Designing a nanobody against acylphosphatase

The target is acylphosphatase from the Terrabacteria group: MKAFKGTVRGRVQGVGFRYSTRDVAIRLGLHGWVRNTPDGAVSVFAQGEEVAIDRFLEYLQEGPRVARVDAVMVDVVDIDLTLDRFEIR

The starting nanobody, numbered sequentially along its chain, is: EVQLLESGGGLVQAGDSLRLSCAASGRPFSDYQLGWFRQAPGKEREFVAAIGWSGKLQYYADSVKGRFTISRDNAKNTVYLQMNSLKPEDTAIYYCAADRSRGLSANVYGHAYDYWGQGTQVTVSS

Every structure here is computed, and every binding outcome is a prediction drawn from those structures, not a measurement.

1. Is predicted binding lost when the binder's Gly103, in CDR3, is mutated to Arg? No, it is preserved. Glycine only grazes the target's Asp54, whereas arginine forms salt bridges with Glu50 and Asp54 on the target's helix. A positive charge suits this acidic patch, yet brings no net gain, and the binder's Lys65 stops packing against the target's Asp75. The starting design remains the template, the best design so far, on which each candidate is built.

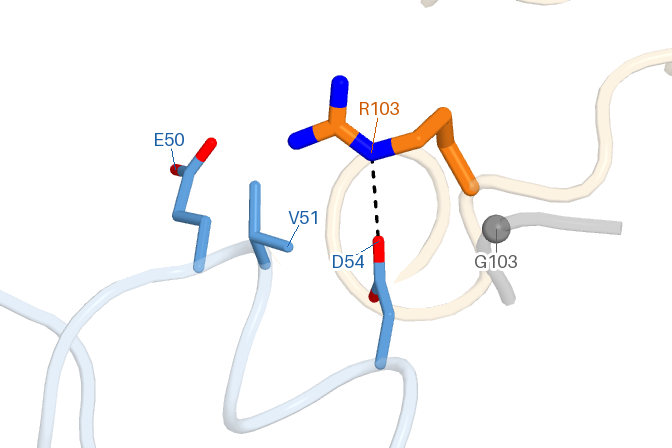
Gly103 to Arg near the target's Glu50 and Asp54, with the old side chain gray, the new one orange and target residues blue. These views use one predicted model apiece and draw its polar contacts as dashes; some don't hold up in repeat predictions, and the text doesn't count them.

2. Is the candidate with Tyr109 to Ile, in CDR3, predicted to bind worse than the template? Yes, far worse. Tyrosine rests against Val76 on a target strand, and with isoleucine the complex cannot be modelled reliably. Isoleucine is also hydrophobic, so the contacts alone do not explain the drop.

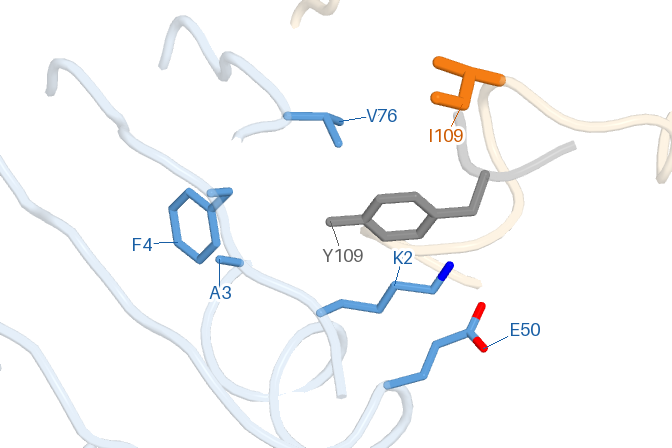
Tyr109 to Ile, overlaid on the template's pose, near the target's Phe4 and Val76.

3. Does Tyr109 to Leu raise predicted affinity? No, it is about unchanged, and the template keeps tyrosine. Leucine makes no lasting contact with the target, so tyrosine's packing against Val76 appears dispensable here. Isoleucine may fare differently because branching next to the backbone disturbs the loop, but that is an inference.

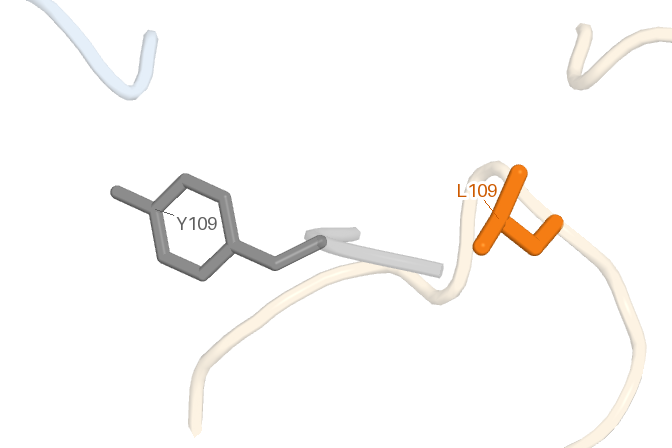
Tyr109 to Leu, with the template overlaid on the candidate's pose and no target residue near enough to draw.

4. Do Leu57 to Phe in CDR2, with Ala106 to Leu, Tyr109 to Phe and His111 to Lys in CDR3, compromise predicted binding? Yes, severely, and no dependable complex emerges. In the template, the binder's Leu57 nestles against the target's Leu57, Gln61 and Val72, between helix and strand. Ala106 only brushes the target's Glu50, Tyr109 meets Val76, and His111 has no regular partner. A phenyl ring might crowd the site at 57, but no mutation can be singled out.

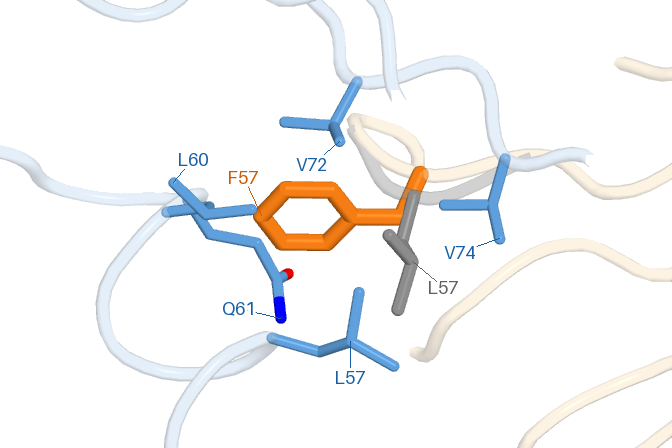
Leu57 to Phe, overlaid on the template's pose, among the target's Leu57, Gln61 and Val72.

5. Are Leu57 to Phe and Ser105 to Arg predicted to strengthen or weaken binding? They weaken it greatly, leaving the binder's placement uncertain. Ser105, in CDR3, hydrogen-bonds to the target's Asp54 through both backbone and side chain. Arginine complements that charge but may be too long for so close an approach. Phe57 again falls under suspicion, though it is not tested alone.

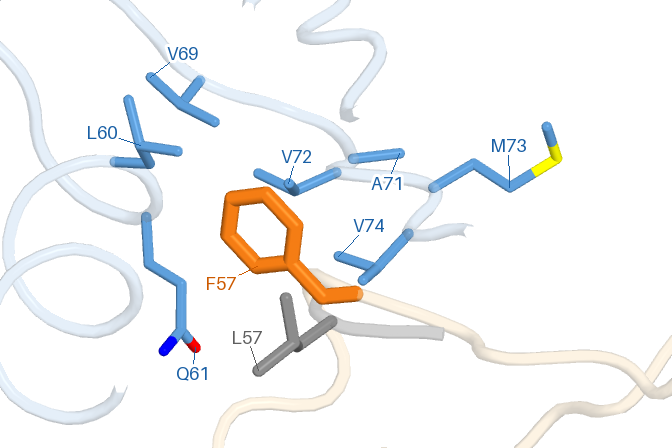
Leu57 to Phe, overlaid on the template's pose, near the target's Gln61, Val72 and Val74.

6. Is predicted binding lower or higher after Ser54 to Ile, Leu57 to Ser, Leu104 to Ile and Tyr109 to Arg? Much lower, with no trustworthy model of the complex. Isoleucine cannot reproduce the hydrogen bond from Ser54, in CDR2, to the target's Gln61, and serine offers little of Leu57's hydrophobic surface. Leu104, in CDR3, lies only loosely against the target's Asp54 and Gln61, while Arg109 puts a charge where tyrosine meets Val76. Any of these could contribute.

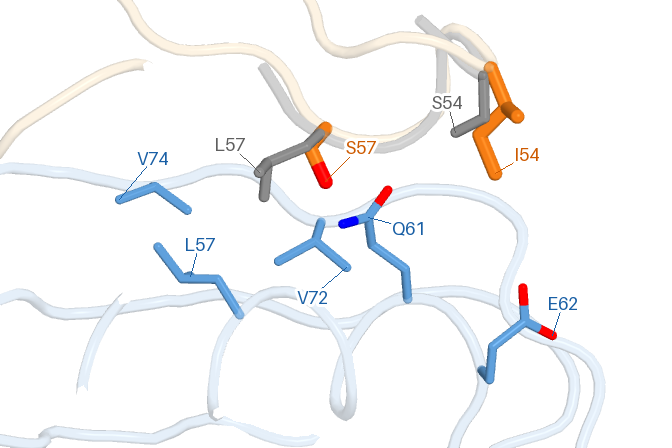
Leu57 to Ser and Ser54 to Ile, overlaid on the template's pose, near the target's Leu57, Gln61 and Val72.

7. Is predicted binding lost with Tyr109 to Glu? Yes, it declines sharply, and the binder cannot be placed with confidence. Since leucine is tolerated without touching the target, losing the Val76 contact is probably not the whole cause. A negative charge may be unwelcome beside a nonpolar residue on an already acidic face.

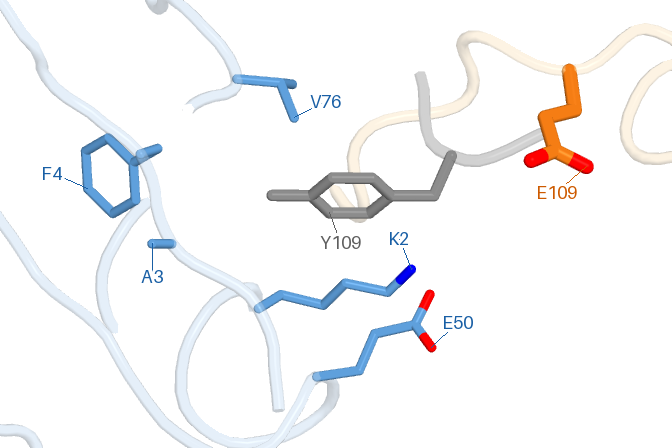
Tyr109 to Glu, overlaid on the template's pose, near the target's Glu50 and Val76.

8. Is the candidate with Lys56 to Ser, Leu57 to Val, Ser105 to Asp and Tyr109 to Trp predicted to bind worse than the template? Yes, far worse, without a reliable complex. Lys56, in CDR2, forms a salt bridge with the target's Glu62, lies against Gln61 and hydrogen-bonds to its backbone, and pairs backbone to backbone with Val72. Serine lacks that reach and charge. Valine shortens the hydrophobic side chain at 57, Asp105 would face the like-charged target Asp54, and tryptophan adds bulk near Val76. Their effects cannot be separated.

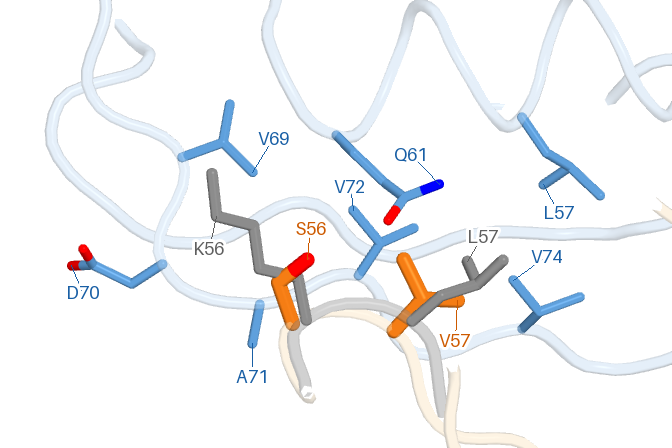
Lys56 to Ser and Leu57 to Val, overlaid on the template's pose, near the target's Leu57, Gln61 and Val72.

9. Does Arg102 to Tyr, in CDR3, raise predicted affinity? No, it reduces it greatly, and the docking becomes uncertain. Arg102 has no persistent target contact, so the contacts do not explain this result. The aromatic ring may alter how the loop folds.

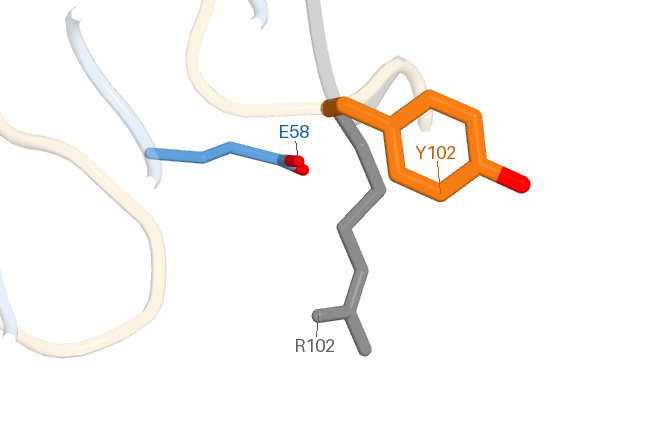
Arg102 to Tyr, overlaid on the template's pose, near the target's Glu58.

10. Do Ser105 to Thr and Ala106 to Asp compromise predicted binding? No, they improve it, and this candidate becomes the template. Position 105 trades its hydrogen bonds to the target's Asp54 for packing against Val76, which suits threonine's extra methyl group. Asp106 forms a salt bridge with the target's Lys2, although it also lies near the like-charged Glu50. The binder's Leu104 now settles against the target's Asp54, while Lys65 loses its packing against Asp75. The gain belongs to the pair.

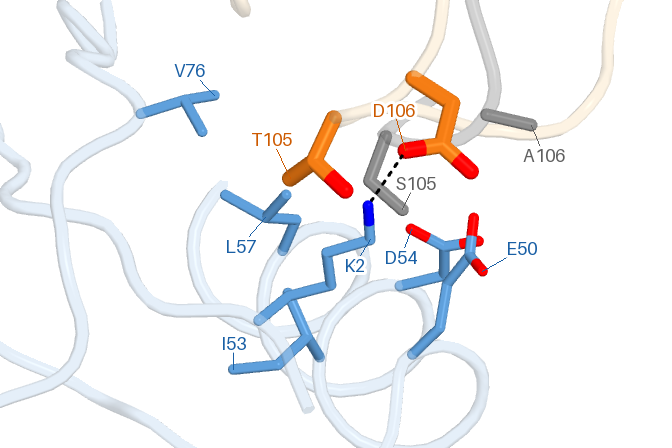
Ser105 to Thr and Ala106 to Asp near the target's Lys2, Glu50, Asp54 and Val76.

11. Is Gly52 to Asn, in CDR2, predicted to strengthen or weaken binding? It strengthens it, and Asn52 joins the template. Glycine makes no lasting target contact, whereas asparagine hydrogen-bonds to the target's Gln61, already a partner of the binder's Ser54 and Lys56. Amides can both donate and accept hydrogen bonds, so the two match well, and this added bond plausibly accounts for the gain.

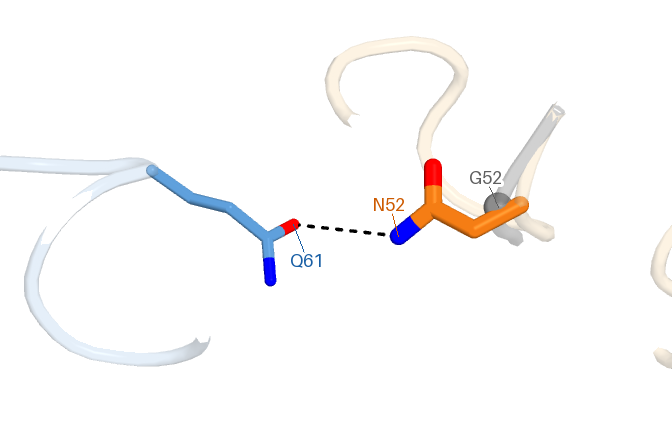
Gly52 to Asn beside the target's Gln61.

12. Is predicted binding lower or higher after Ser54 to Ile and Tyr109 to Asp? Lower, so neither is kept. Ile54 merely brushes the target's Gln61, where serine forms a hydrogen bond. In this template Tyr109 both leans on the target's Val76 and hydrogen-bonds to its backbone, and aspartate does neither. New hydrogen bonds, from Lys56 to the backbone of the target's Val69 and from Leu104's backbone to the target's Asp54, apparently fail to compensate.

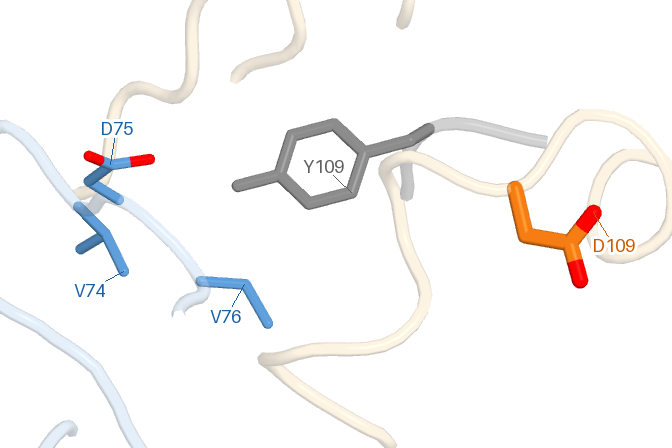
Tyr109 to Asp near the target's Val74, Asp75 and Val76.

13. Is predicted binding lost with Asp99 to Leu, Arg102 to Ser, Gly103 to Arg and Leu104 to Asn, all in CDR3? No, it improves, and all four enter the template. Leu104 simply rests on the target's Asp54 and Leu57. Asparagine keeps the Leu57 contact and adds hydrogen bonds to the target's Asp54, Glu58 and Gln61, fitting this polar helix face. Arg103 forms a salt bridge with the target's Glu50. Thr105 leaves Val76 to pack against Glu50 and Ile53 and hydrogen-bond to Glu50, while Asp106 loses its bridge to Lys2. Positions 99 and 102 have no regular target contact before or after, so their part is unclear.

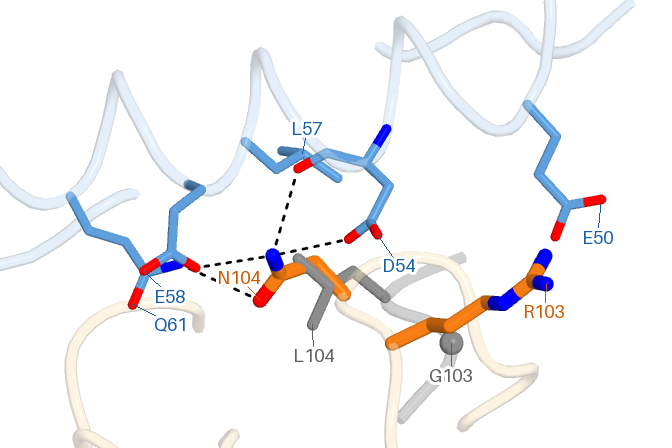
Leu104 to Asn and Gly103 to Arg along the target's Glu50, Asp54, Glu58 and Gln61.

14. Is the candidate with Asn104 to Leu predicted to bind worse than the template? Yes, it is worse, and asparagine stays. Leucine still meets the target's Leu57 and keeps a backbone hydrogen bond to Asp54, but the other hydrogen bonds to Asp54, Glu58 and Gln61 disappear. Thr105 slips from the target's Glu50 and Ile53 back to Val76. Arg103 gains packing against Glu50 and a salt bridge with Asp54, to no avail. This lone reversal isolates the value of Asn104, probably through its polar network.

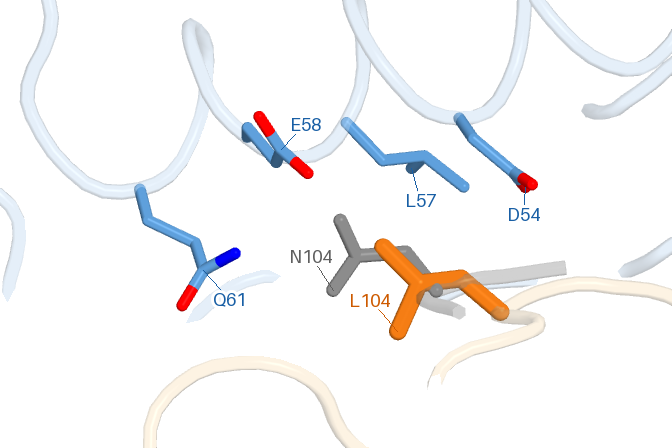
Asn104 to Leu near the target's Asp54, Leu57, Glu58 and Gln61.

15. Do Lys56 to Phe, Gln58 to Leu, Asn104 to His and Tyr109 to Leu raise predicted affinity? No, they reduce it greatly, and no dependable complex is found. Phe56 cannot form the salt bridge with the target's Glu62, and histidine may not fit asparagine's hydrogen-bond geometry. Gln58, in CDR2, pairs with the target's Val72 and Val74 through its backbone, which leucine could in principle preserve. Leu109 cannot supply tyrosine's hydrogen bond to Val76, though it is tolerated in the starting design. The cause remains unresolved.

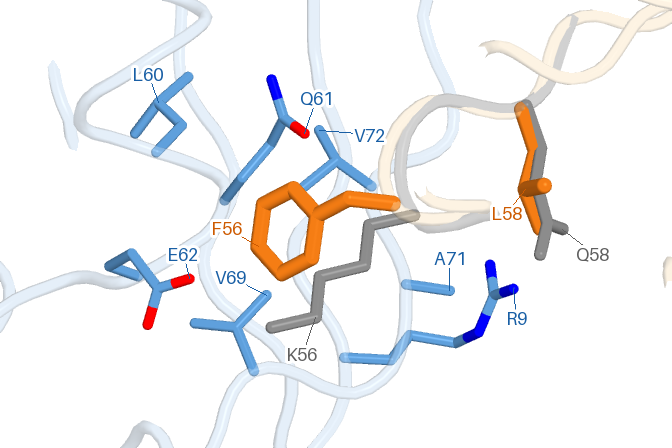
Lys56 to Phe and Gln58 to Leu, overlaid on the template's pose, near the target's Gln61, Glu62 and Val72.

16. Do Pro28 to Gly, Ser54 to Ile, Gln58 to Met and Asn104 to Leu compromise predicted binding? Yes, severely. Position 28, in CDR1, has no lasting target contact either way. Met58 keeps the backbone pairing and adds packing against the target's Ala71. However, Ile54 gives up the hydrogen bond to Gln61, and Leu104 retains only its contact with the target's Leu57. Lys56 gains a hydrogen bond to Val69's backbone but loses its salt bridge with Glu62. The binder's Leu57 parts from the target's Leu57, and Thr105 stops packing against Glu50. The drop exceeds that from Leu104 alone, suggesting that the other mutations add to the damage.

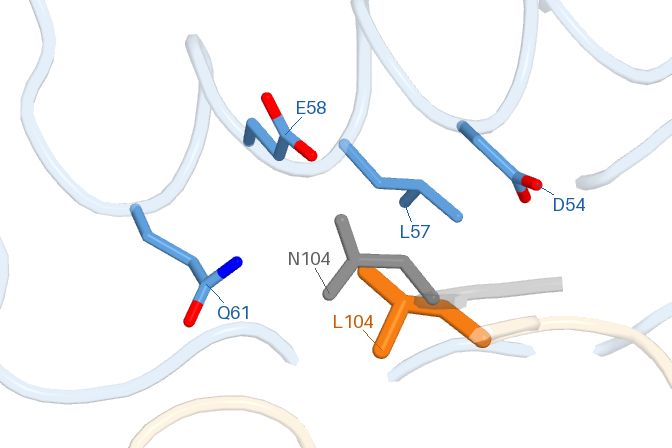
Asn104 to Leu among the target's Asp54, Leu57, Glu58 and Gln61.

The best design is candidate 13, which also carries the mutations of candidates 10 and 11. Its interface is modelled with confidence, and it is predicted to bind far better than the starting nanobody: EVQLLESGGGLVQAGDSLRLSCAASGRPFSDYQLGWFRQAPGKEREFVAAINWSGKLQYYADSVKGRFTISRDNAKNTVYLQMNSLKPEDTAIYYCAALRSSRNTDNVYGHAYDYWGQGTQVTVSS

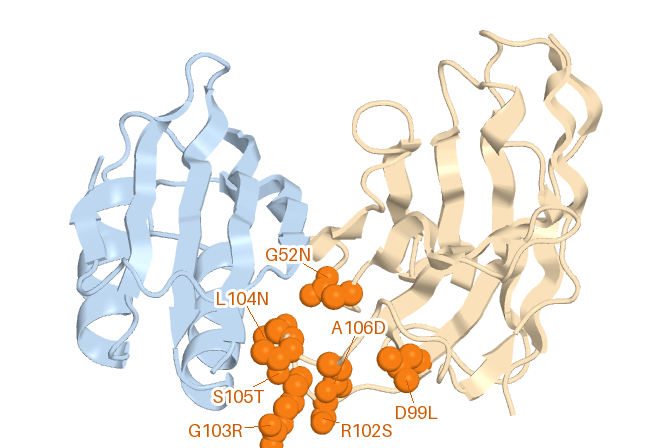
The final complex, with the target pale blue, the binder pale orange and side chains that differ from the start as orange spheres.

The predictions favor a binder that grips the target's helix and neighbouring strand together. On the strand, the backbones of the binder's Lys56 and Gln58 pair with Val72 and Val74, while Tyr59, Tyr60, Lys65 and Tyr109 meet Val74, Met73, Asp75 and Val76 respectively. Between strand and helix, the binder's Leu57 supplies a medium-sized hydrophobic side chain. Every candidate replacing it fares far worse, though always with other mutations present.

On the helix, the predictions favor compact hydrogen-bonding side chains: Asn52 and Ser54 for the target's Gln61, Asn104 for Asp54, Glu58 and Gln61, and Thr105 for Glu50 and Ile53. The two asparagines have the clearest individual support. Lys56 and Arg103 match the target's Glu62 and Glu50, although Arg103 alone brings no gain. The predictions argue against leucine at 104, isoleucine or glutamate at 109 and tyrosine at 102, and less directly against isoleucine at 54 or removing the charge at 56.